The target is a DUF739 family protein from Lachnospiraceae.

Target sequence: MSLDFDFSMLRGKIREVCGSEGKFGKKMGWSQATLSAKLNGKVDFKQSEIIHACNILDISYSFVPVYFFTKKVSNSKQGV

Starting antibody Fv, numbered sequentially along each chain: VH: EVQLVESGGGLVQPGGSLRLSCAASGFTVSDAEIHWVRQAPGKGLEWVASIIYLFGKTYYADSVKGRFTISADTSKNTAYLQMNSLRAEDTAVYYCARLFLFYFAYWGQGTLVTVSS VL: DIQMTQSPSSLSASVGDRVTITCRASQRVDEYSDTAWYQQKPGKAPKLLIYSADRLHSGVPSRFSGSRSGTDFTLTISSLQPEDFATYYCQQDRDGFSYTFGQGTKVEIK

All structures and binding outcomes here were predicted by computation, and none was measured in an assay.

The first trial was light Tyr32→Asp, and predicted affinity for the target decreased. The CDR-L1 tyrosine had rested against target Gly22 and Lys23. The variant had no reliable pose, so the cost of removing that ring is only a plausible explanation. The starting design remained the incumbent.

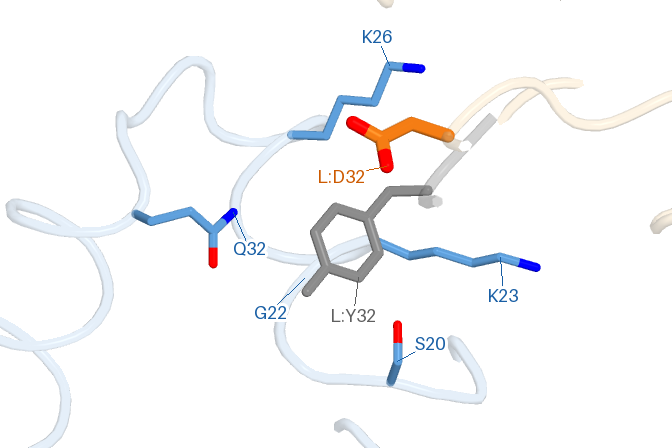
Light Tyr32→Asp laid onto the earlier pose near target Gly22 and Lys23, with the old side chain gray, the new one orange and target residues blue. Throughout, dashed lines are the polar contacts of just the one model drawn; the text counts only contacts that most of the models share.

Introduced into the incumbent, heavy Leu101→Arg produced no net change in predicted binding and was not kept. In CDR-H3, leucine had contacted target Cys18 and made a backbone hydrogen bond to Lys27. Arginine instead lay against target Val17 and formed a salt bridge with Glu16, though close to the like charge of Lys13. Light Asp93 switched from target Lys26 to Lys23, and other Lys26 contacts disappeared, so gains and losses may have cancelled.

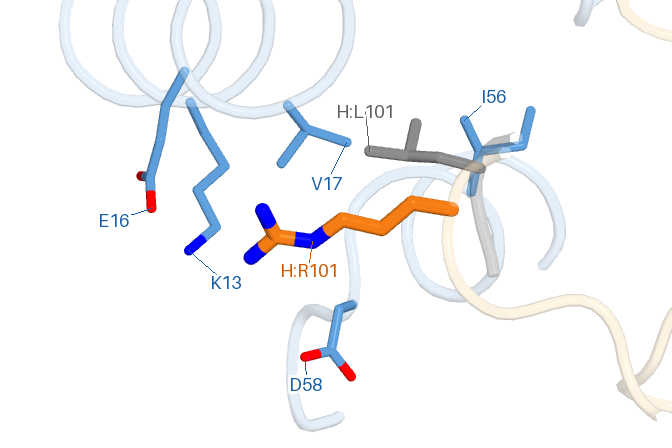
Heavy Leu101→Arg near target Lys13, Glu16 and Val17, with the old binder laid onto the new pose.

With heavy Glu33→Thr, heavy Leu101→Asp and light Tyr99→Asp swapped in, the binder was predicted to be far weaker. All three original residues had met target Lys27: heavy Glu33 through a salt bridge, heavy Leu101 through a backbone hydrogen bond and light Tyr99 only marginally. No dependable pose emerged, and no single change could be blamed.

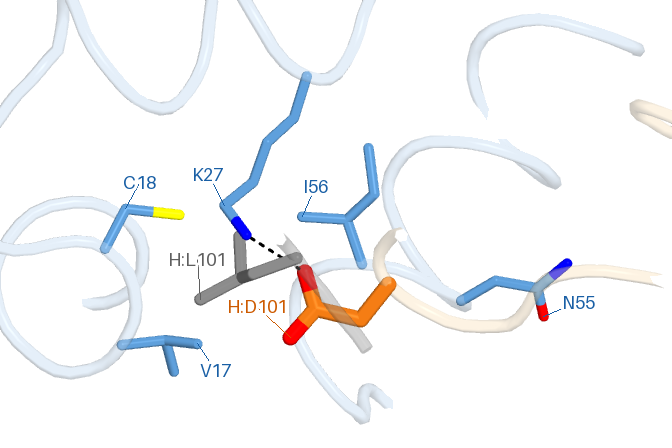
Heavy Leu101→Asp beside target Val17, Cys18 and Lys27.

The heavy Lys57→Arg variant's predicted affinity was maintained. Neither side chain made lasting contact with the target from this CDR-H2 position, and the incumbent stayed.

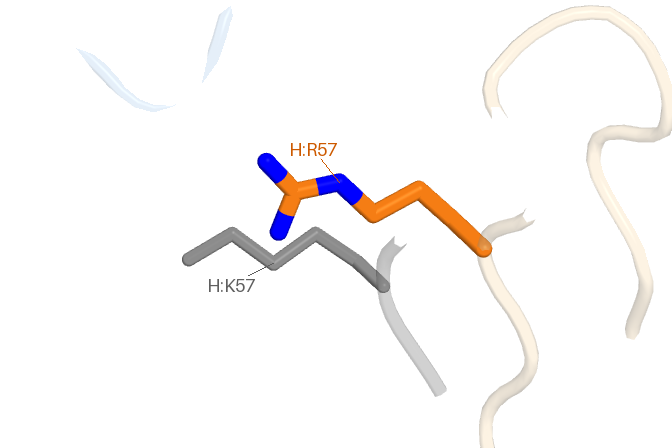
Heavy Lys57→Arg, with no target residue near enough to draw.

Introduced together, heavy Leu101→Arg, light Tyr32→Asp and light Asp93→Glu produced a gain in predicted binding, making a new incumbent. Heavy Arg101 again paired with target Glu16. Light Asp32, in place of the ring against target Gly22 and Lys23, hydrogen-bonded to Ser20 and made a backbone hydrogen bond to Lys23. Light Glu93 bridged to target Lys23 where aspartate had bridged to Lys26, which now paired with light Asp95 and released light Asp30 and Ser33.

Neither of the first two changes had helped alone, and the third was never isolated. The gain may have depended on the whole rearranged network of charges.

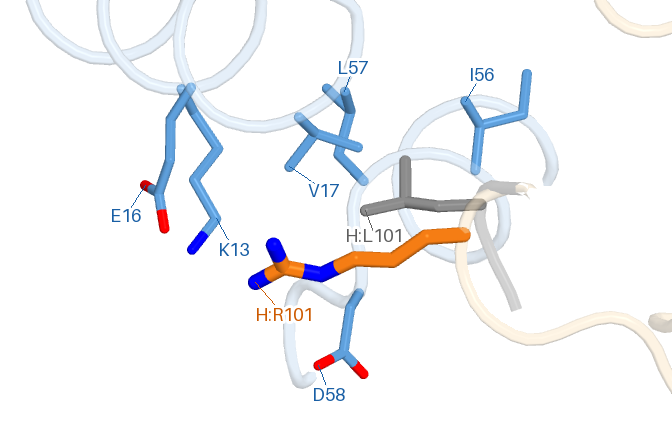
Heavy Leu101→Arg near target Lys13, Glu16 and Val17, with the old binder laid onto the new pose.

Swapping in heavy Leu54→Tyr, light Arg55→Asn and light Gly96→Ser left a weaker predicted binder. Heavy Tyr54 kept leucine's contact with target Ile51 and added hydrogen bonds to His52 and Asn55. Light Asn55 gave up arginine's faint contact with target Glu16, and light Ser96 bonded to the backbone of target Lys26 in place of glycine's bond to Lys27. The salt bridges of heavy Arg101 and light Glu93 both vanished, perhaps outweighing the new bonds.

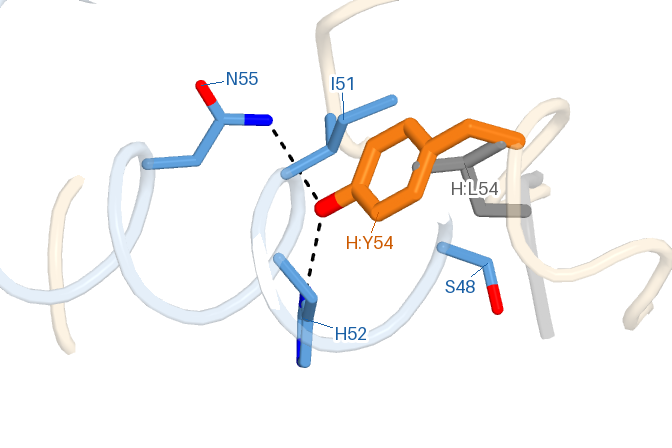
Heavy Leu54→Tyr beside target Ser48, Ile51, His52 and Asn55.

The heavy Asp31→Gly variant's predicted affinity decreased. The CDR-H1 aspartate had leaned on target Ile51 and made a backbone hydrogen bond to Asn55, whereas glycine only grazed them. Light Asp95 and Phe97 also lost packing against target Lys26 and Lys27, respectively. Removing the side chain may have loosened the loop's seat on this helix.

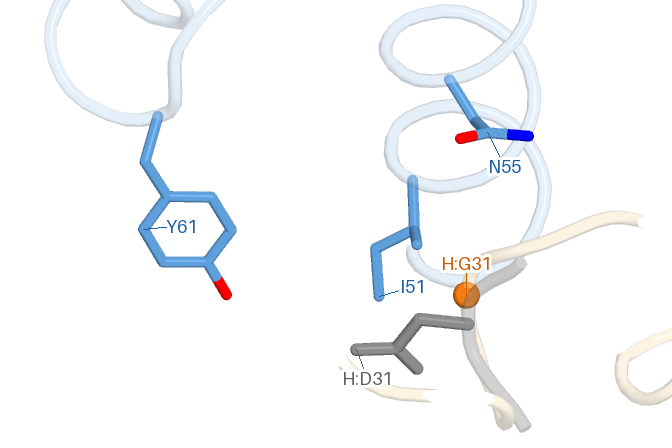
Heavy Asp31→Gly beside target Ile51, Asn55 and Tyr61.

Heavy Phe100→Ile produced a gain in modelled binding and was carried forward. Both side chains sat against target Asp58, but neighbouring heavy Arg101 gained a backbone-to-backbone hydrogen bond with target Ile56. The smaller, branched residue may have let CDR-H3 settle better, although heavy Asp31 lost its bond to target Asn55 and light Asp95 lost packing against Lys26.

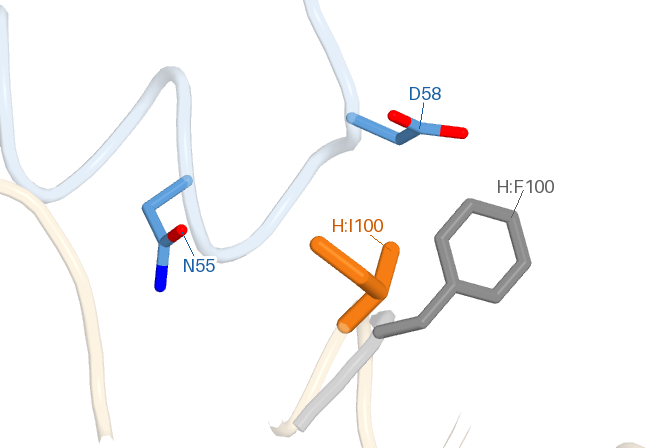
Heavy Phe100→Ile beside target Asn55 and Asp58.

With heavy Ala32→Leu, Glu33→Gln and Arg101→Tyr, the binder ended up far weaker in the prediction. Heavy Ala32 had only brushed target Asn55, but the other two changes removed the charges that paired with target Lys27 and Glu16. That was a plausible cause, though the variant could not be placed with confidence and the changes were not separated.

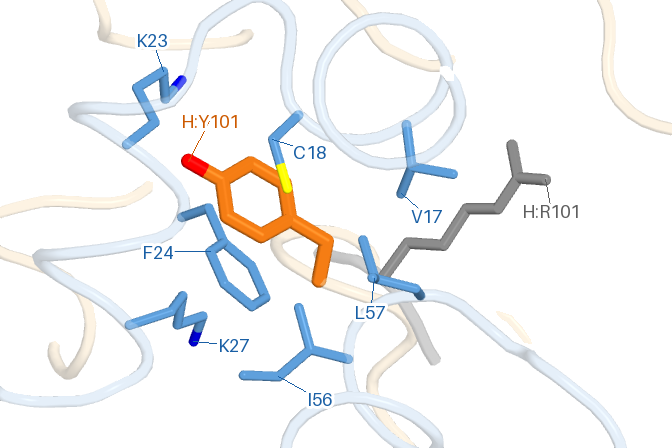
Heavy Arg101→Tyr near target Val17, Cys18, Ile56 and Leu57.

The heavy Ile52→Val variant's computed affinity held steady, and the incumbent stayed. Both residues touched target His52, suggesting that isoleucine's extra carbon contributed little.

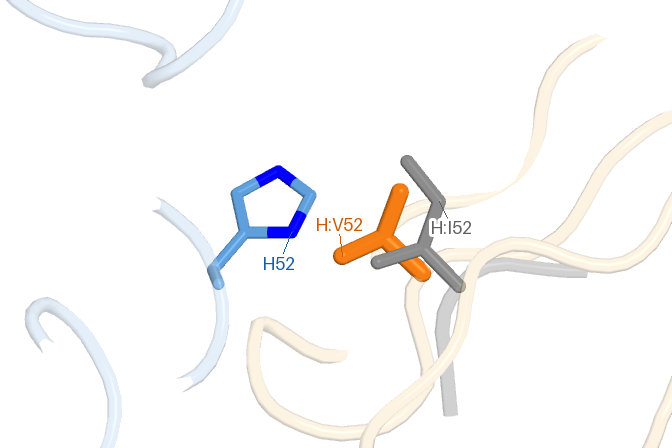
Heavy Ile52→Val beside target His52.

Introduced into the incumbent, heavy Phe55→Met improved predicted binding and was kept. The CDR-H2 ring had lain against target Ser48 and His52, while methionine retained His52 and reached Met28. A flexible hydrophobic chain may have fitted this spot better, even though heavy Ile52 lost contact with target His52 and light Tyr99 lost a hydrogen bond to Lys27.

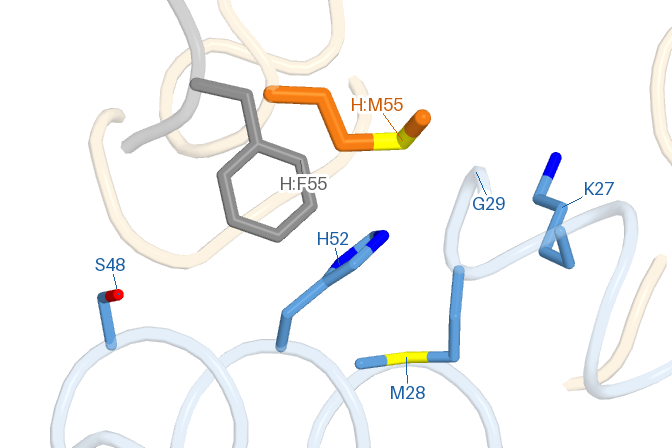
Heavy Phe55→Met among target Met28, Ser48 and His52.

With heavy Leu99→Val swapped in, the design was predicted to bind much like the incumbent, which stayed. Leucine had only skimmed target Lys27 and Asn55, and valine skimmed Asn55 alone, so little packing seemed at stake. Heavy Phe102 picked up target Ile56 without evident benefit.

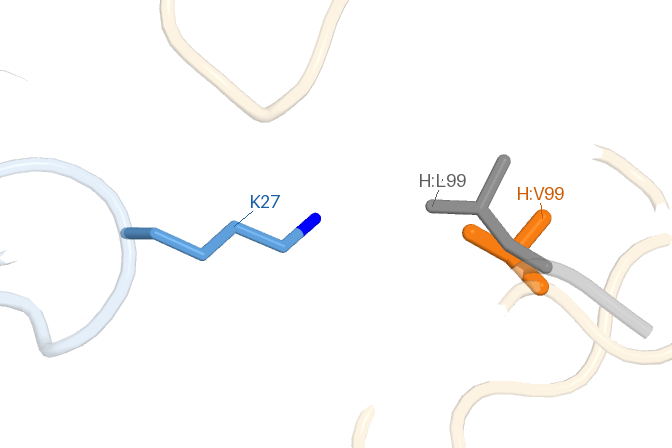
Heavy Leu99→Val near target Lys27.

The heavy Arg101→His variant's predicted affinity fell. Histidine kept arginine's contacts with target Val17 and Asp58 and hydrogen-bonded to the backbone at Ile56 and Leu57, but lost the Glu16 salt bridge. That pairing appeared to matter in this arrangement, although leucine had done as well as arginine without it in the starting design.

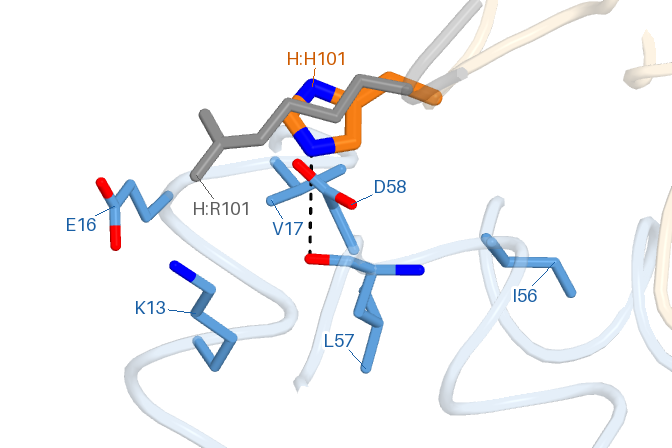
Heavy Arg101→His near target Glu16, Val17, Ile56, Leu57 and Asp58.

Heavy Leu99→Glu produced a loss in predicted binding. Glutamate turned a marginal contact into a salt bridge with target Lys27, and heavy Glu33 and Ile52 gained contacts with His52. However, light Asp95 lost its bridge to target Lys26, and light Asp32 left Gly19. Since heavy Glu33 already served target Lys27, a second acid may have added too little to repay its loss of water and this disruption.

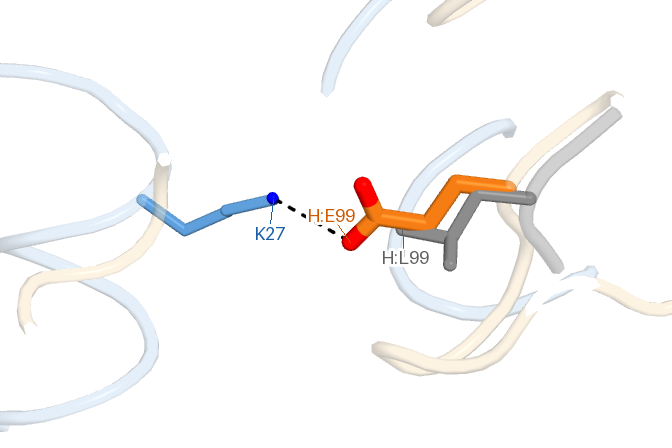
Heavy Leu99→Glu near target Lys27.

Swapping in heavy Asp31→Glu, light Gly96→Ala and light Phe97→Tyr gave a binder predicted to be weaker. Heavy Glu31 preserved aspartate's contacts with target Ile51 and Tyr61, and light Ala96 kept the backbone bond to target Lys27 while adding packing. Light Tyr97 traded phenylalanine's packing on target Lys26 and Lys27 for a hydrogen bond to the Lys26 backbone. Despite gains elsewhere, heavy Phe102 left target Val17 and light Asp95 again lost its bridge to Lys26. The responsible change could not be singled out.

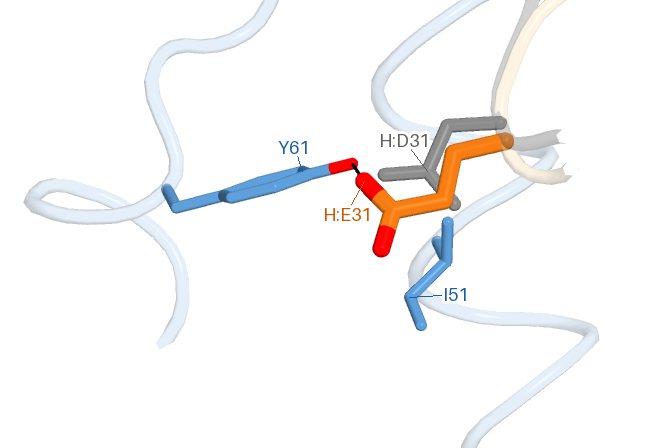
Heavy Asp31→Glu beside target Ile51 and Tyr61.

The best design carried heavy Phe55→Met, Phe100→Ile and Leu101→Arg with light Tyr32→Asp and Asp93→Glu. It was predicted to bind far better than the start, with moderate confidence in its interface.

Final sequence: VH: EVQLVESGGGLVQPGGSLRLSCAASGFTVSDAEIHWVRQAPGKGLEWVASIIYLMGKTYYADSVKGRFTISADTSKNTAYLQMNSLRAEDTAVYYCARLIRFYFAYWGQGTLVTVSS VL: DIQMTQSPSSLSASVGDRVTITCRASQRVDEDSDTAWYQQKPGKAPKLLIYSADRLHSGVPSRFSGSRSGTDFTLTISSLQPEDFATYYCQQERDGFSYTFGQGTKVEIK

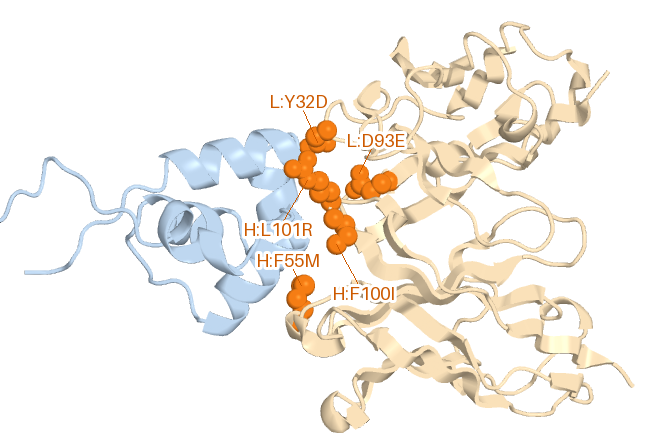
The final complex, with the target pale blue, the binder pale orange and side chains that differ from the start as orange spheres.

The predictions favored an acidic partner for each of three target lysines: light Glu93 for Lys23, light Asp95 for Lys26 and heavy Glu33 for Lys27. Heavy Phe102 and light Phe97 supplied aromatic packing there, with light Gly96 bonding through its backbone. Heavy Arg101 opposite target Glu16 and light Asp32 at target Ser20 were favored only as a set with light Glu93. Elsewhere, the models preferred flexible methionine at heavy 55 against target Met28 and His52, isoleucine over phenylalanine at heavy 100, and aspartate at heavy 31 against target Ile51 and Tyr61.

Conservative changes at heavy 52, 57 and 99 made little predicted difference. The predictions disfavored glycine at heavy 31, histidine at heavy 101, an acid at heavy 99 and both combinations that removed heavy Glu33. New polar contacts repeatedly failed to pay when established salt bridges were lost with them.